User: The target is an anti-sigma factor antagonist from Micromonospora.

Target sequence: MQLPTPGEGSGRVVLAPVGDLDIATVPGLERTLDEALGRVGLLEIVVDLSAVTFLDSTAVAALLRGAAEAVGRGATLRLIDPQPVVSRVLRITAVGRLLGLPDDHGDRPPGVADPAPWRR

Starting antibody Fv: VH: QVQLVQSGAEVKKPGASVKVSCKASGYAFLYYFMHWVRQAPGQGLEWMGYILPLDGYTSYHQNFKDRVTMTRDTSISTAYMELSRLRSDDTAVYYCARLNFILGKQLGFDIWGQGTTVTVSS VL: DIVMSQSPSSLSASVGDRVTITCKSSQSILIENNGKNALAWYQQKPGKSPKLLIYWADKLESGVPDRFSGSGSGTDFTLTISSLQPEDFATYYCQQLKGTYTFGQGTKLEIK

Predicted complex (target, then binder):
Amino acid sequence: MQLPTPGEGSGRVVLAPVGDLDIATVPGLERTLDEALGRVGLLEIVVDLSAVTFLDSTAVAALLRGAAEAVGRGATLRLIDPQPVVSRVLRITAVGRLLGLPDDHGDRPPGVADPAPWRR
Amino acid sequence: QVQLVQSGAEVKKPGASVKVSCKASGYAFLYYFMHWVRQAPGQGLEWMGYILPLDGYTSYHQNFKDRVTMTRDTSISTAYMELSRLRSDDTAVYYCARLNFILGKQLGFDIWGQGTTVTVSS
Amino acid sequence: DIVMSQSPSSLSASVGDRVTITCKSSQSILIENNGKNALAWYQQKPGKSPKLLIYWADKLESGVPDRFSGSGSGTDFTLTISSLQPEDFATYYCQQLKGTYTFGQGTKLEIK
Repeated sequence: MQLPTPGEGSGRVVLAPVGDLDIATVPGLERTLDEALGRVGLLEIVVDLSAVTFLDSTAVAALLRGAAEAVGRGATLRLIDPQPVVSRVLRITAVGRLLGLPDDHGDRPPGVADPAPWRR
Repeated sequence: QVQLVQSGAEVKKPGASVKVSCKASGYAFLYYFMHWVRQAPGQGLEWMGYILPLDGYTSYHQNFKDRVTMTRDTSISTAYMELSRLRSDDTAVYYCARLNFILGKQLGFDIWGQGTTVTVSS
Repeated sequence: DIVMSQSPSSLSASVGDRVTITCKSSQSILIENNGKNALAWYQQKPGKSPKLLIYWADKLESGVPDRFSGSGSGTDFTLTISSLQPEDFATYYCQQLKGTYTFGQGTKLEIK
């Protein structure tokens, strides 16, 4: 079970779940999201994925819903630091871009008609 | 091509219900919130609510929360809006629209359906 | 709900004119941690669905001519058409996206 790590003095809350995020563990994530969303003065929720080993559709839904609820409170939700397997899921679903992750070539934009192959 | 195609016009009597469909194509339907907006004749745009297709989560505007139901069928990339206990002031064009996000920030409704006219008359 | 008030409700202008439409929100729609205003502008022609023109108050949607621009922050926002074209006659709406997604009542632009 992961406890949220609130951002001091900034309205920023950092959530750092550990392990697999799936139907069995997502209720814990939802609880920490609800706690963050209830913070007075909330500006941003950052979900640190560096210790997350797996992410399924249930977890993606919880993150997208959390993002929509954050906007309703004048705040944002973004993801950081996914491990490779999670990064691939987020890229295939396009959710990574929706929630603040750059693509694999984030420092080189997809070229307008650039034929160069995109490499990992 | 990215598009939203809605069901055809409806004529209803007061007290009935109407269910409007919105079929998405050309983008990842599951991961974008779908919004519903209506426009009474000669009037502006009125936001009704949204659904997340991935899990069916909904949020409704207070003016509609006791009469509206938004659903979807993920196998055919289609969202639905049902409005019950219709009255004459529900006469409007009903739109579905996709909310675009980039980098956790809401941009706006970048794709709209063509609209569905619902007429409620006795 | 955050109330969005547009002015004027209608106007007439000639091809080539600079046109300005304003939109006021009843409370700030700035998202402070990223500096973006949750404000969009739409164009709607008769019998058609709305079309997104501007997002984040000042960013031009892809495919929209650069004669359209947006400005403002907090509660006061402006849509500008720098050189009006015949195809620009339409009704224009602002929308806040901070909560409940409310629209302004619209501004009808007629071309003389």

Reply: Every structure and binding outcome here is predicted, not measured.

User: Round one is H:F33D + H:L54N + L:N33F, with H: and L: marking the antibody's sequentially numbered heavy and light chains, and target residues unprefixed. H:Phe33 touches Leu64 and Ala68; H:Leu54 touches Ser57, Val60 and Ala61; L:Asn33 hydrogen-bonds to Glu44 and Thr76. How does the variant fare?

Reply: It is predicted to fare far worse than the start, with no reliable pose. Losing hydrophobic packing and hydrogen bonds together may be responsible.

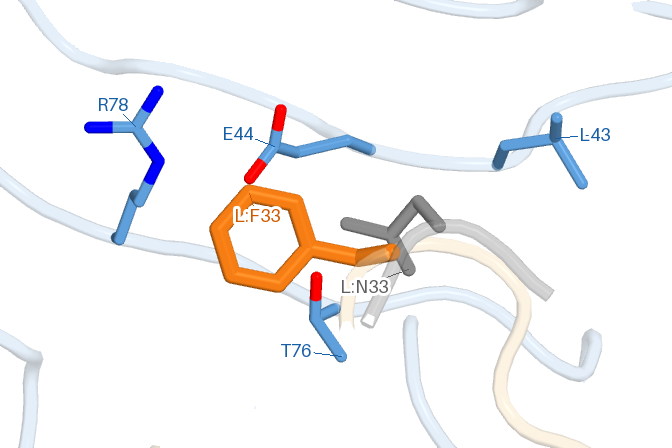
L:N33F overlaid on the earlier pose near Glu44 and Thr76, with the old side chain gray, the new orange and target residues blue. Each close-up shows one of several predicted models, with close polar atoms joined by dashes; the text goes by what most predictions agree on, which may be fewer bonds.

User: H:Tyr31 rests against Val60, Thr93 and Val95. Evaluate H:Y31F.

Reply: It probably underperforms the start. Phenylalanine keeps those contacts and adds Trp118, so packing does not explain the loss.

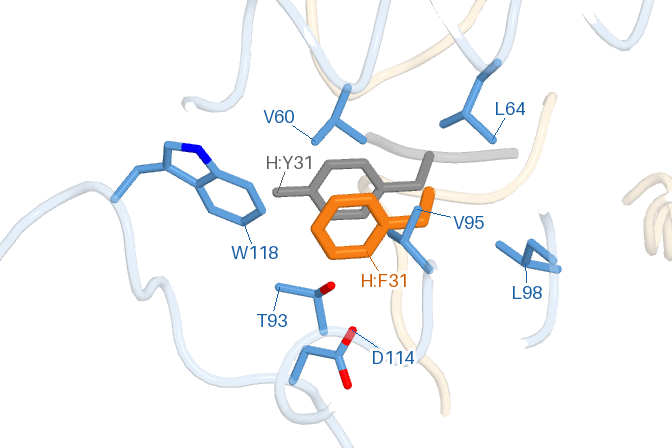
H:Y31F beside Val60, Thr93, Val95 and Trp118.

User: H:Gly104 makes a backbone hydrogen bond with Leu98, L:Asn33 bonds to Glu44 and Thr76, and L:Lys98 grazes Val71, Gly72 and Gly74. Could H:G104Y + L:N33P + L:K98L cost some grip?

Reply: No, the predicted grip tightens, making this the best design so far. H:Tyr104 hydrogen-bonds to Glu44 and touches Arg78 and Gly100; L:Pro33 meets Leu43, Ala75 and Thr76; L:Leu98 forms a backbone bond with Gly72. H:Lys105 also gains a salt bridge to Asp103. This round cannot apportion the credit.

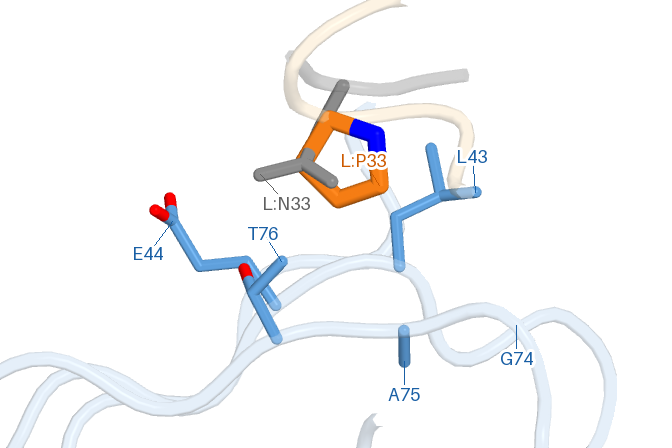
L:N33P beside Leu43, Ala75 and Thr76.

User: H:Gly26 skims Gly111 and Val112, H:Tyr31 touches Thr93, Val95 and Trp118, and L:Gly99 skims Gly72. Would H:G26S + H:Y31N + L:G99S change binding?

Reply: Yes, it is predicted to weaken. Neither serine gains a firm contact. H:Asn31 bonds to Thr93's backbone but loses Trp118, so the missing aromatic ring may contribute.

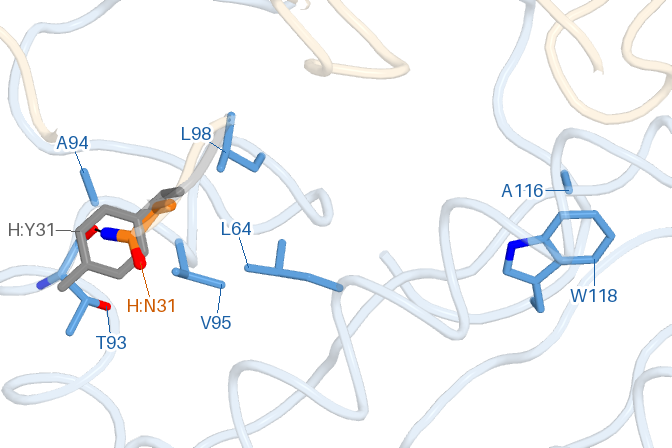
H:Y31N beside Thr93, Val95 and Trp118.

User: With H:Tyr31 against Thr93, Val95 and Trp118, how does H:Y31F fare in the round-three design?

Reply: About equally in the prediction, so tyrosine stays. Phenylalanine retains those contacts and adds Val60, suggesting that the ring suffices in this setting.

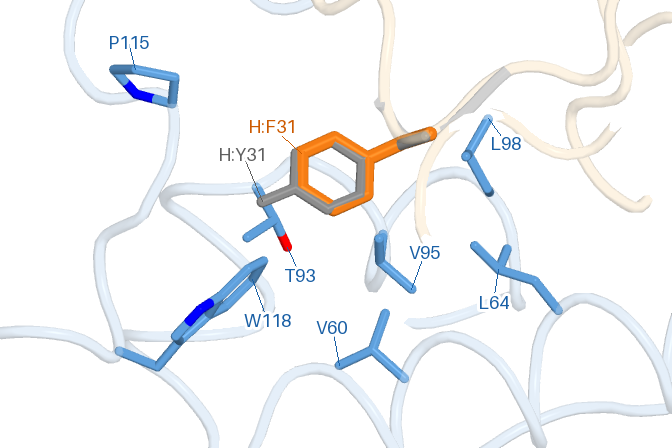
H:Y31F among Val60, Thr93, Val95 and Trp118.

User: L:Leu98 touches Gly72 and shares a backbone bond with it. Evaluate L:L98K.

Reply: It probably outperforms the best design so far and is kept. The restored lysine lies against Gly72 and Gly74 without that bond. A flexible, charged side chain may suit this turn better than leucine.

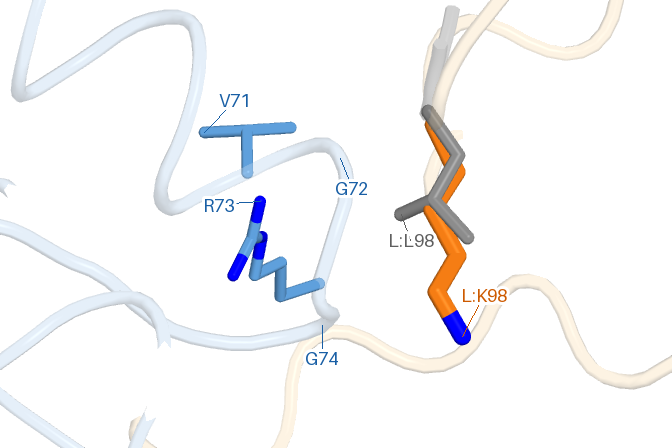
L:L98K beside Gly72 and Gly74.

User: H:Tyr104 hydrogen-bonds to Glu44. Could H:Y104G loosen the hold?

Reply: Yes, the modelled hold loosens greatly, so tyrosine stays. Glycine recovers its backbone bond with Leu98 but loses Glu44. This isolated reversal suggests that the tyrosine drives the gain in round three.

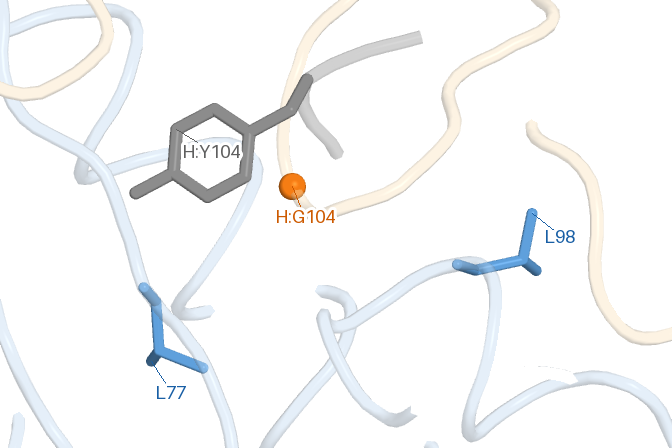
H:Y104G near Leu77 and Leu98, with the old binder overlaid on the new pose.

User: H:Tyr31 contacts Val60, Leu64, Thr93, Val95 and Trp118; L:Ile31 contacts Val71 and Gly74; L:Pro33 contacts Leu43, Ala75 and Thr76. Would H:Y31M + L:I31T + L:P33S bind any differently?

Reply: Yes, far more weakly by prediction. The antibody cannot be placed with confidence. Reduced aromatic and hydrophobic packing across both chains is a plausible cause.

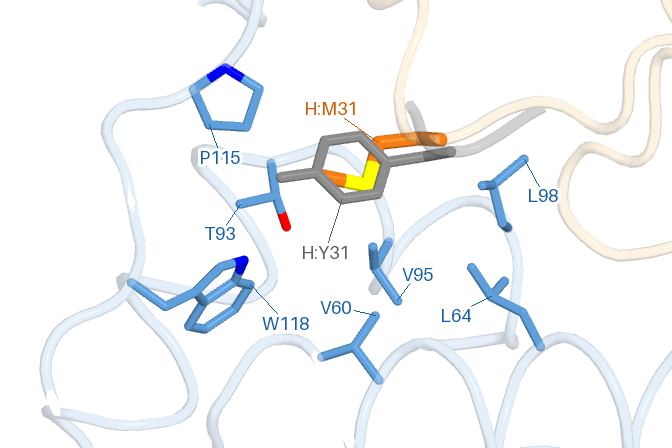
H:Y31M with Val60, Leu64, Val95 and Trp118.

User: L:Pro33 sits against Leu43, Ala75 and Thr76, while L:Asn34 has no stable contact. How does L:P33N + L:N34L fare?

Reply: It is predicted to fare better, and both replacements carry forward. L:Asn33 touches Leu43 and hydrogen-bonds to Thr76, while L:Leu34 packs against Thr76. Threonine offers both a hydroxyl and a methyl group, which may suit this polar and nonpolar pair.

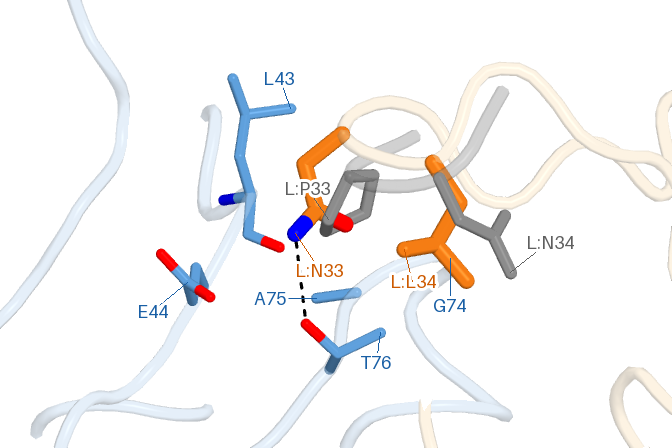
L:P33N + L:N34L beside Leu43 and Thr76.

User: H:Tyr27 only brushes Gly111. Evaluate H:Y27T.

Reply: It probably matches the best design so far and is not kept. Threonine brushes Gly111 and Asp114. The backbones of H:Phe29 and H:Leu30 gain bonds to Asp114, perhaps offset by packing lost elsewhere.

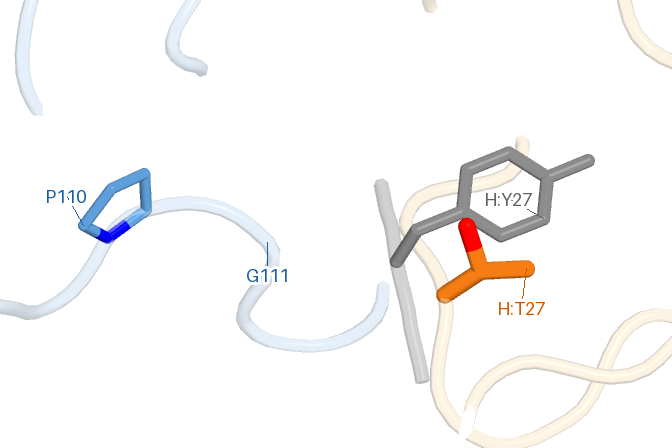
H:Y27T near Pro110 and Gly111.

User: H:Phe33 lies against Leu64 and Ala68. Could H:F33E cost some grip?

Reply: Yes, the computed grip loosens. Glutamate loses Leu64 and scarcely reaches Ala68. A charged group probably suits this hydrophobic helix face poorly.

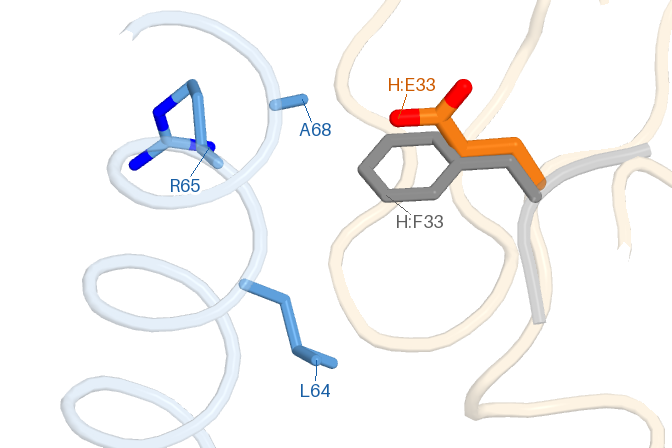
H:F33E beside Leu64, Arg65 and Ala68.

User: H:Phe101 contacts Ala67 and Val71, L:Asn33 contacts Leu43 and Thr76, and L:Leu34 contacts Thr76. Would H:F101Y + L:N33L + L:L34N alter binding?

Reply: Yes, it is expected to be far weaker. H:Tyr101 keeps the same partners, but L:Leu33 shifts to Glu44 and L:Asn34 disengages. Losing Thr76 at both positions may be the cause, though the added hydroxyl could also hurt.

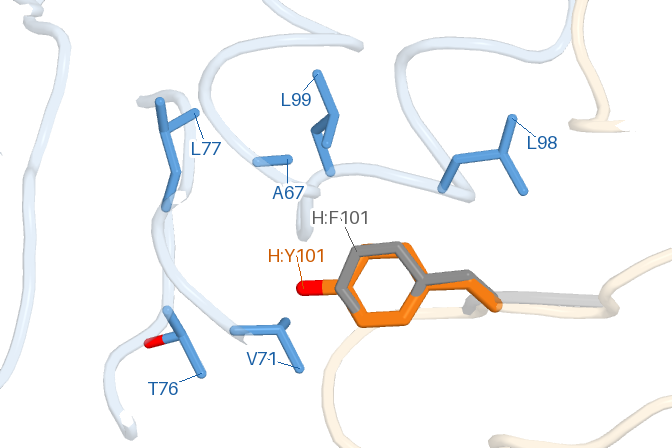
H:F101Y beside Ala67 and Val71.

User: H:Tyr27 grazes Gly111, and H:Tyr57 rests on Arg65. H:Leu103 touches Thr76, Arg78, Leu99 and Gly100, with a backbone bond to Leu98. How does H:Y27V + H:Y57D + H:L103Q fare?

Reply: Worse, according to the prediction. H:Val27 grazes Asp114, and H:Asp57 gains a salt bridge to Arg65. However, H:Gln103 only skims Leu98, and H:Lys105 loses its bridge to Asp103. These losses probably outweigh the new charge pair.

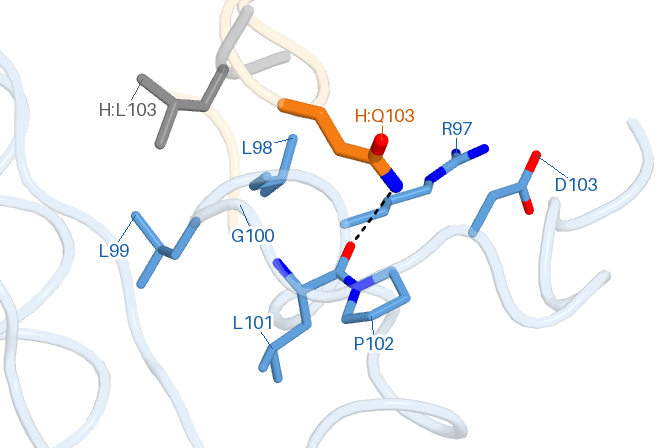
H:L103Q near Leu98, Leu99, Gly100 and Asp103.

User: H:Gly26 has no lasting contact, and H:Ala28 brushes Thr93, Pro110 and Gly111. Evaluate H:G26I + H:A28T.

Reply: It probably matches the best design so far, which stays. H:Ile26 remains unengaged and H:Thr28 skims Asp114. H:Tyr27 gains Ala113 and Asp114, but contacts with this loop seem to add little.

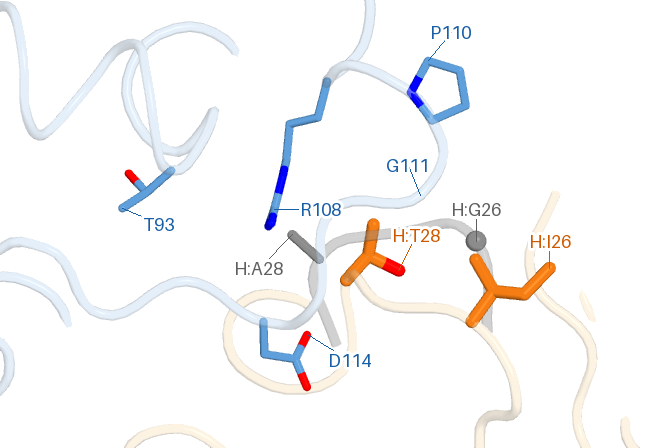
H:G26I + H:A28T near Pro110, Gly111 and Asp114.

User: Which design is best overall, and what does this target want?

Reply: The round-nine design is predicted to be far better than the start, differing only by H:G104Y + L:N34L.

Final sequence: VH: QVQLVQSGAEVKKPGASVKVSCKASGYAFLYYFMHWVRQAPGQGLEWMGYILPLDGYTSYHQNFKDRVTMTRDTSISTAYMELSRLRSDDTAVYYCARLNFILYKQLGFDIWGQGTTVTVSS VL: DIVMSQSPSSLSASVGDRVTITCKSSQSILIENLGKNALAWYQQKPGKSPKLLIYWADKLESGVPDRFSGSGSGTDFTLTISSLQPEDFATYYCQQLKGTYTFGQGTKLEIK

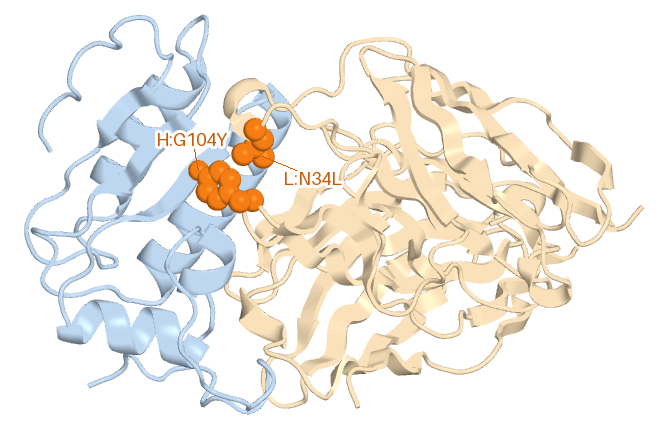
The final complex, with the target pale blue, the binder pale orange and H:G104Y + L:N34L as orange spheres.

The predictions favor hydrophobic coverage of the target's helices: H:Tyr31 at Thr93 and Val95, H:Phe33 at Leu64 and Ala68, H:Leu52 and H:Leu54 around Ala61, and H:Phe101 at Ala67 and Val71. H:Leu103 reaches Thr76, Arg78 and Leu99, while H:Asp55 and H:Lys105 form salt bridges with Arg65 and Asp103, respectively.

They strongly favor H:Tyr104 over glycine, although it has no steady contact in the final model, leaving the reason uncertain. In the light chain, they favor hydrogen-bonding L:Asn33 paired with nonpolar L:Leu34 at Thr76, and L:Lys98 over leucine.

They disfavor acidic replacements of H:Phe33. Nonaromatic replacements of H:Tyr31 and a polar replacement of H:Leu103 also look unfavorable, though these appear only in combinations. Changes confined to heavy positions 26 to 28 bring no predicted gain.